Q: The target is the arginine repressor of an unclassified Gemmatimonadota bacterium, possibly one domain of it: MKAKRHAAILQLVRDHQIPNQERLRELLEKEGFEVTQATLSRDMRDLGLIKATADDGTHYYATQDDELLPAPQLAPLVPSLLLRSDSVGTFLVLRTPTGSASALAAALDHENWPEVIGSIAGDDTVLLICKNVPDRQKLARRIAELAGRGR

The starting design is a 68-residue minibinder: MSSSSELEEEIIRQVMEFAELKRIFKEKYREQSSKGGKAALRREFQGFQRKVLQEALPLLEELKAAQQ

This is the structural model for those sequences.
Amino acid sequence: MKAKRHAAILQLVRDHQIPNQERLRELLEKEGFEVTQATLSRDMRDLGLIKATADDGTHYYATQDDELLPAPQLAPLVPSLLLRSDSVGTFLVLRTPTGSASALAAALDHENWPEVIGSIAGDDTVLLICKNVPDRQKLARRIAELAGRGR
Amino acid sequence: MSSSSELEEEIIRQVMEFAELKRIFKEKYREQSSKGGKAALRREFQGFQRKVLQEALPLLEELKAAQQ
């Protein structure tokens, strides 16, 4: 239920310019999700959503599409945004919902884990570079542990 | 790119170069006081990011295929 609700929130903010939390709650109700404003506020934080400004000055909710913005906290993001991970040599490849990779990458960079020597985010993919396979294995375990904690 | 180690080395080179650029852009962004200056930095950074992804992701797919 929480995972399906999070996916619905992400879809809605991609498909609509949603100016406030009550409007988002209304759209979620039409999708069959009944949530309090407190729960929705927590969900939005856990998904790394930000308030963006349109060209006409109006505000709307969006995913963080830019790693230059302040990094969100990693711990709640991983269980919310990580769809799967794959290991390729010394690389760890993370998959996220469309539009969420930059938020996850920014949070990872902020942690400054020594196992990660470089990273890049696309729209739905984060590529993490480790110096050797043992470090990649350790990184994968850290990520898996965070993914399990948010259940 | 022909061997798995050559593919891996090229991906590492590109992403490490990007990681250094990211560090520099984050510092410039933090120090920039104007809204227009911040927007210009974001556009420039996103341009570098897009270029690196365009070059690195095909190599990553090739590396994945070579390891099967």

How does it sit?

A: Structures and outcomes here are all computed predictions, with nothing measured in a lab. Two binder helices lie across the target's hydrophobic strand residues, including Val88, Phe91, Ile120 and Leu127. They also reach the target loop from Asp65 to Leu69, where three acidic residues precede two leucines.

Q: Binder Leu60 touches target Val88, Phe91, Val93 and Leu127. Should we expect L60I to improve the binder?

A: No, expect a decline. Isoleucine keeps only Phe91 and Leu127, probably because branching nearer the backbone fits this patch less well.

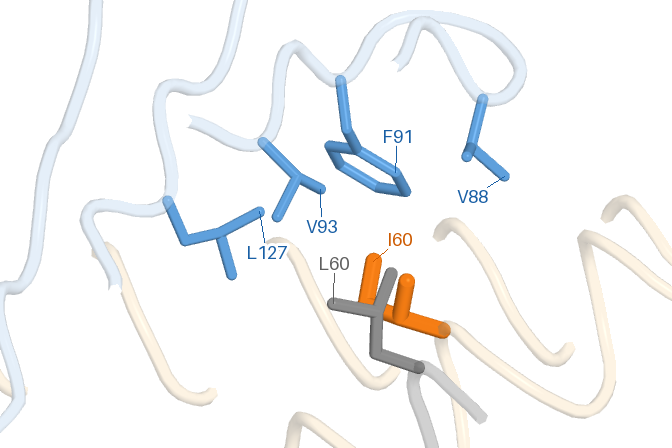
L60I beside target Val88, Phe91, Val93 and Leu127, with the old side chain gray, the new one orange and target residues blue. Each close-up shows one of several predicted models, with close polar atoms joined by dashes; the text goes by what most predictions agree on, which may be fewer bonds.

Q: Binder Phe18 rests against target Ile120. Does F18H make binding less effective?

A: Yes, far less, as predicted. Histidine still meets Ile120, but binder Lys22 loses its hydrogen bond to the backbone of target Ser119. A smaller, polar ring may support this region poorly.

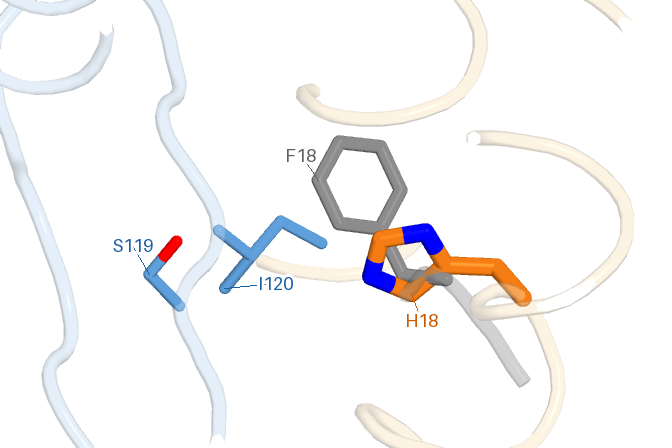
F18H near target Ser119 and Ile120, with the old binder laid onto the new pose.

Q: Binder Ile11 touches target Phe91, and binder Gln46 grazes target Asp65 and Asp66. Weaker or stronger with I11F and Q46F?

A: Much weaker, by prediction. Both rings find contacts, but binder Glu8 loses its hold on target Thr90 and Phe91. Added bulk may dislodge it, though neither edit is isolated.

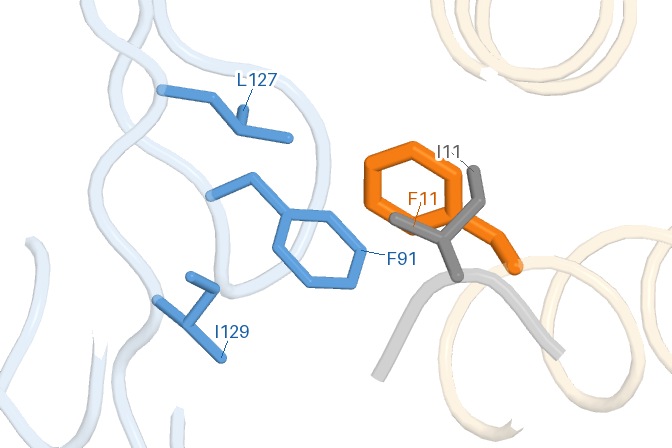
I11F with target Phe91, Leu127 and Ile129.

Q: Binder Leu53 covers target Ile120 through Gly122, and binder Leu60 the patch around target Val93. Is L53I with L60K expected to enhance or reduce affinity?

A: It is expected to reduce it greatly. No reliable pose emerges, so contacts cannot explain it; burying lysine's charge is one plausible cost.

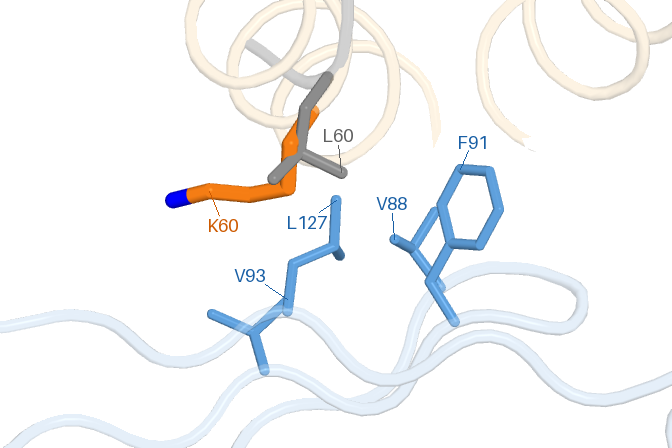
L60K with target Val88, Phe91, Val93 and Leu127.

Q: Binder Phe18 meets target Ile120, and binder Tyr29 meets target Leu68 and Leu69. With F18L and Y29D, is binding tighter or looser?

A: Much looser, as modelled. Leucine retains Ile120, but aspartate finds no stable partner and the binder shifts. Losing aromatic surface at either position could be responsible.

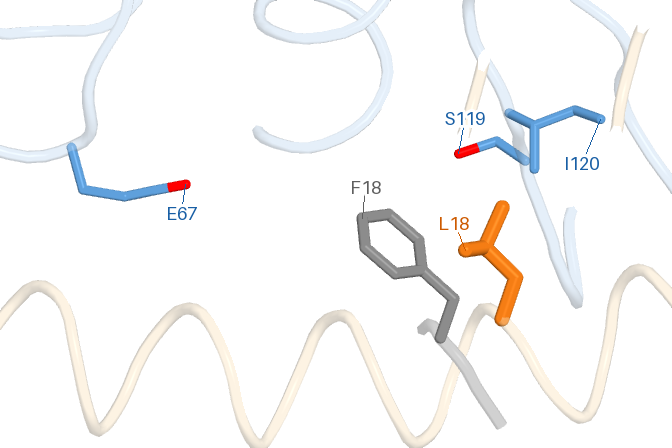
F18L with target Glu67, Ser119 and Ile120.

Q: Binder Val52 also touches target Ile120. If we introduce V52T, should we expect improvement?

A: Yes, improvement is expected, and V52T enters the parent sequence, the best design so far, on which later edits build. The similarly shaped threonine keeps Ile120, while binder Arg42 gains target Leu68 and Leu69. The contacts don't show why a hydroxyl helps.

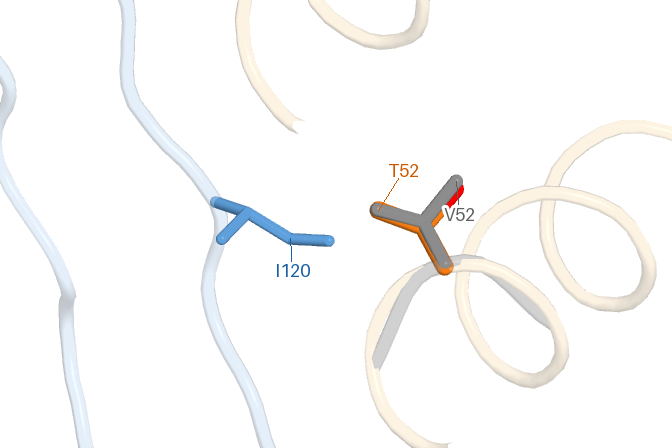
V52T beside target Ile120.

Q: Besides touching those leucines, binder Arg42 forms salt bridges with target Asp65 and Asp66. Does R42A render the binder less effective?

A: Yes, less effective in the prediction. Alanine only brushes target Asp66 and Leu68. The acidic loop likely favors a long, positive side chain here.

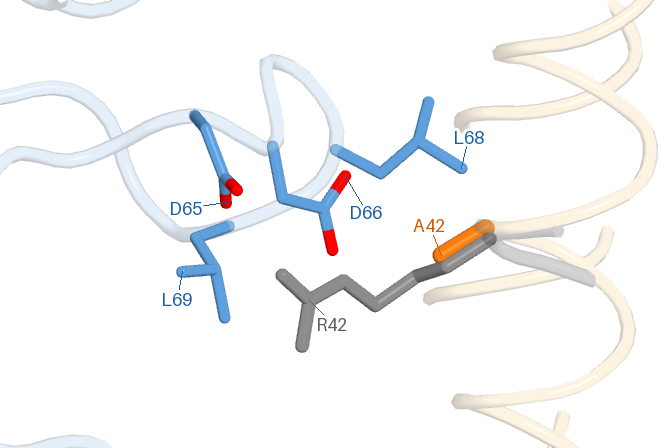
R42A with target Asp65, Asp66, Leu68 and Leu69.

Q: Binder Gln49 touches target Ile120 and hydrogen-bonds to the Ala121 backbone; binder Leu60 now meets target Val88, Val93 and Leu127. Weaker or stronger with Q49M and L60I?

A: Predicted to be far weaker. The hydrophobic contacts survive, but methionine loses the hydrogen bond and the pose moves. L60I is unfavorable alone in the starting design, so methionine's share is unclear.

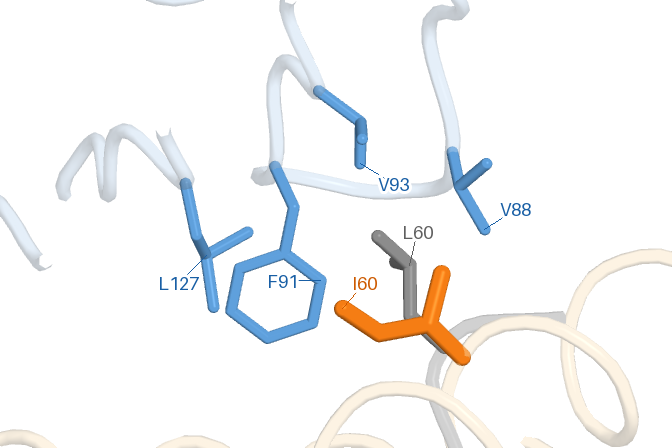
L60I near target Val88, Phe91, Val93 and Leu127, with the old binder laid onto the new pose.

Q: Binder Ala19 grazes target Gly118, while binder Lys22 pairs with target Glu67 and Asp109 and hydrogen-bonds to Ser119. Should A19S with K22Q enhance or reduce affinity?

A: A large reduction is expected. Serine makes only glancing contacts, and glutamine scarcely reaches Asp109. Losing lysine's polar network is the likely cost, though the edits aren't separated.

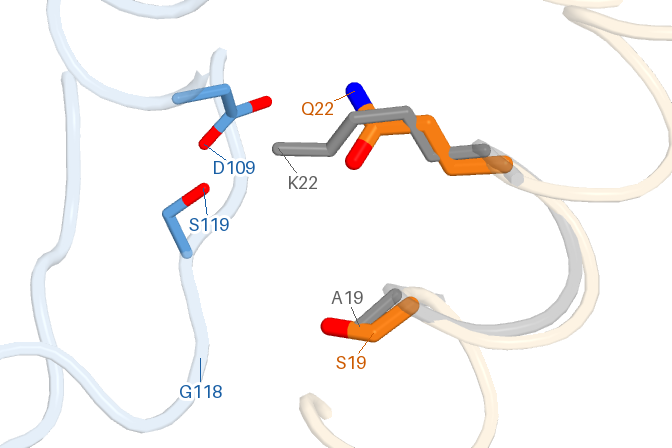
K22Q and A19S near target Asp109, Gly118 and Ser119, with the old binder laid onto the new pose.

Q: Binder Leu60 and Leu63 share target Val88, and the latter also touches target Phe91. Do L60F and L63E give tighter or looser binding than the parent sequence?

A: Far looser, as computed. Phenylalanine trades target Leu127 for Phe91, and glutamate keeps only Val88. Either extra bulk or charge may suit this hydrophobic surface poorly.

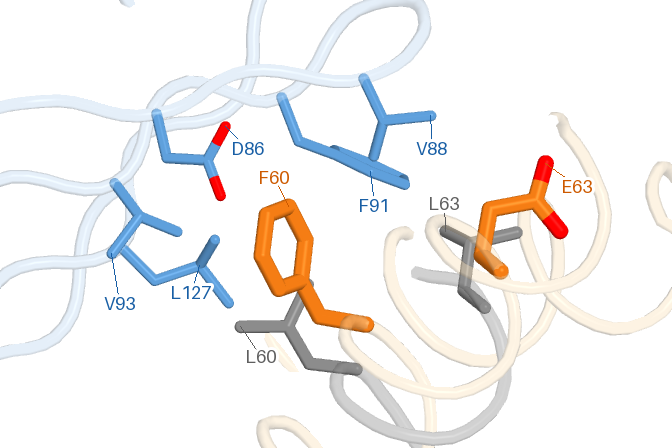
L60F and L63E with target Asp86, Val88, Phe91, Val93 and Leu127.

Q: Binder Phe45 lies against target Leu68, and binder Leu60 against the strands. Should we expect F45I with L60M to help?

A: No, expect a steep decline. Methionine adds target Phe91, but isoleucine has no lasting contact, and binder Lys22 loses its hydrogen bonds to target Ser119. The missing ring may matter, though methionine could contribute.

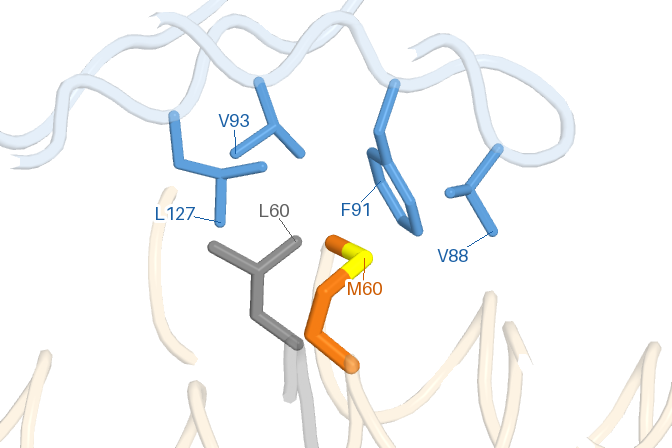
L60M with target Val88, Phe91, Val93 and Leu127.

Q: Binder Phe18 and Phe45 touch target Ile120 and Leu68, respectively. Does F18L with F45P make binding less effective?

A: Yes, predicted binding is far poorer, with no dependable pose to inspect. Two rings are gone, and proline may also disrupt the second helix.

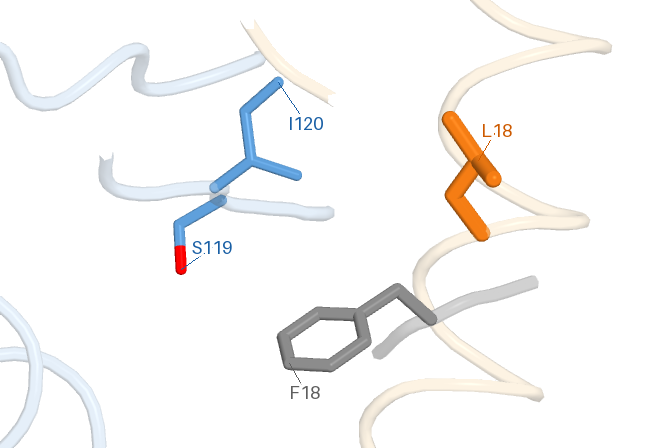
F18L with target Ser119 and Ile120.

Q: Binder Ile12 contacts target Phe91 and Ile129. Weaker or stronger with I12T?

A: Neither; predicted binding is about the same, and the parent sequence stays. Threonine keeps Ile129 and loses Phe91, suggesting some tolerance here.

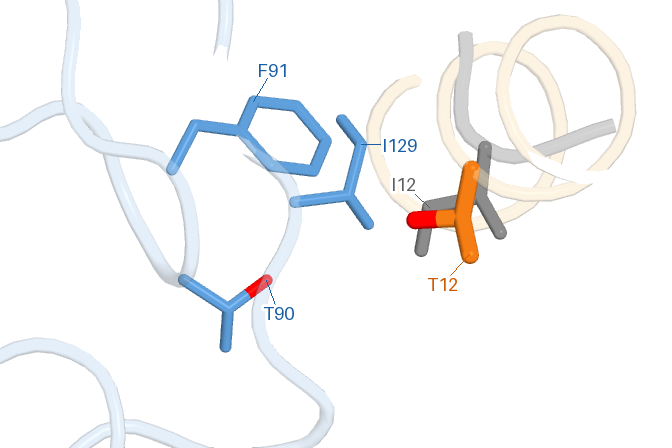
I12T with target Thr90, Phe91 and Ile129.

Q: Binder Phe25 leans on target Leu68. Is F25Y expected to raise or lower affinity?

A: It is expected to lower it sharply. Tyrosine holds no consistent contact, the binder shifts, and its Lys22 loses target Glu67. The added hydroxyl may be hard to accommodate beside the loop.

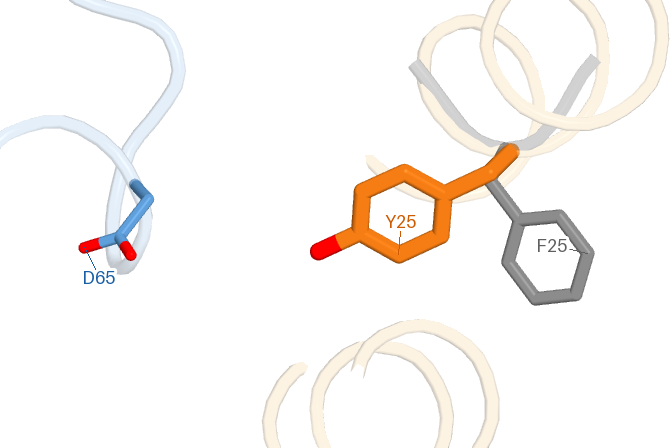
F25Y with target Asp65, the old binder laid onto the new pose.

Q: This round pairs I12Y with Q49M. The old isoleucine touches target Phe91 and Ile129, the glutamine target Ile120 and Ala121. Tighter or looser?

A: Much looser, by prediction. Tyrosine exchanges target Phe91 for Ile117, methionine touches Ala121 without a hydrogen bond, and binder Glu8 loses target Thr90. Lost hydrogen bonds may explain it, but neither edit can be singled out.

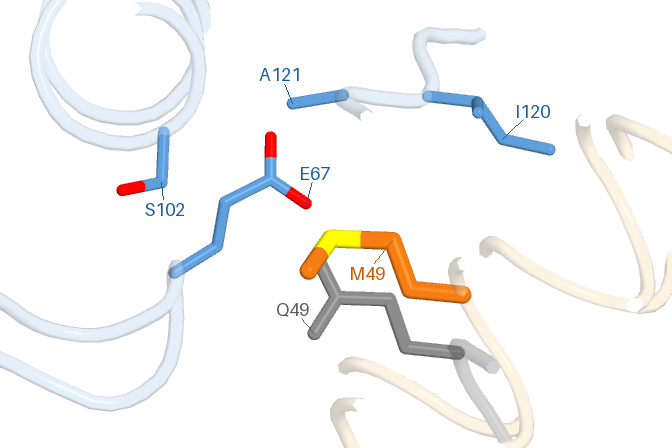
Q49M with target Glu67, Ser102, Ile120 and Ala121.

Q: Binder Leu41 skims target Leu68, which binder Phe45 contacts more fully. Should we expect improvement from L41F with F45S?

A: No, expect a large decline. Neither new residue stays in touch with the target, and the pose changes. A ring at binder position 41 apparently cannot replace the one at 45.

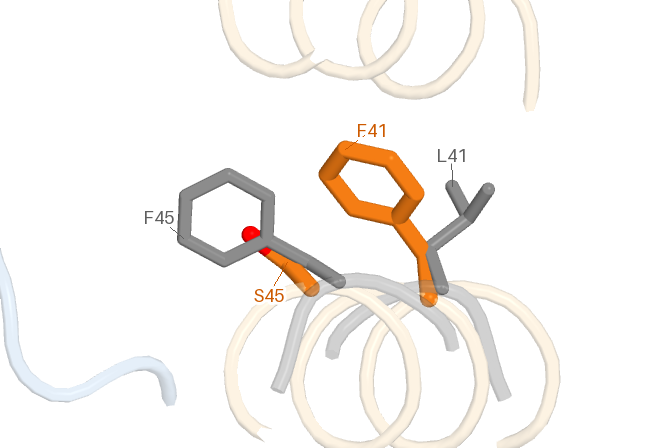
F45S and L41F, with the old binder laid onto the new pose and no target residue close enough to draw.

Q: Binder Gln46 hydrogen-bonds to target Asp66, and binder Gln49 meets target Ile120 and the Ala121 backbone. Do Q46R and Q49R render the binder less effective?

A: No, it is predicted to be more effective, and both edits are kept. Binder Arg46 forms a salt bridge with target Asp66. Binder Arg49 forms one with target Glu67, keeps Ile120, and hydrogen-bonds to Ser102 and the Asp65 backbone. Binder Lys22 gives up its own bridge to target Glu67. Added positive charge likely suits the acidic loop, with credit belonging to the pair.

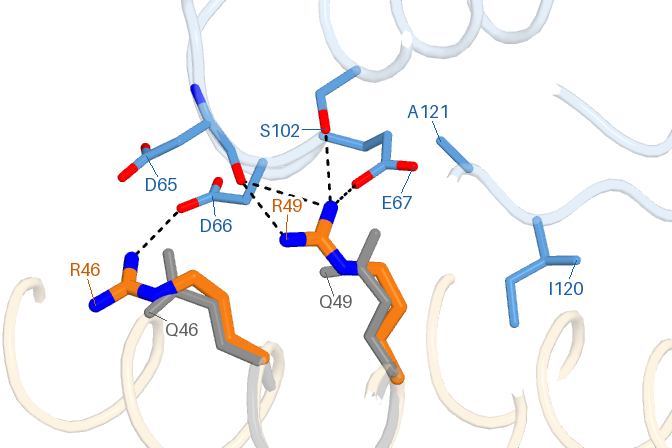
Q49R and Q46R with target Asp65, Asp66, Glu67, Ser102, Ile120 and Ala121.

Q: Which design is best overall?

A: The one carrying V52T, Q46R and Q49R, predicted to be far better than the start, with a confidently modelled interface: MSSSSELEEEIIRQVMEFAELKRIFKEKYREQSSKGGKAALRREFRGFRRKTLQEALPLLEELKAAQQ

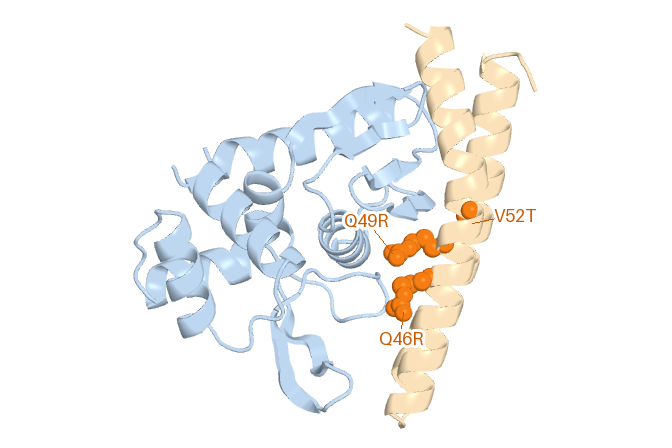
The final complex, with the target pale blue, the binder pale orange and side chains that differ from the start as orange spheres.

Q: What does this target want from a binder?

A: The predictions favor long, positive side chains facing its acidic residues: arginines at binder positions 42, 46 and 49 for target Asp65 through Glu67, and binder Lys22 for target Asp109 and Ser119.

They also favor closely fitting hydrophobic groups: binder Phe18 on target Ile120, binder Phe25 and Phe45 on target Leu68, and binder Leu60 and Leu63 around target Val88. Threonine is preferred to valine at binder position 52 and tolerated at 12. Support for binder positions 22, 45, 46, 49 and 63 comes only from paired edits, so it is less certain.

They disfavor removing those positive charges, putting charge or extra bulk against the strands, and altering the contacting phenylalanines. Even edits as modest as L60I and F25Y weaken predicted binding.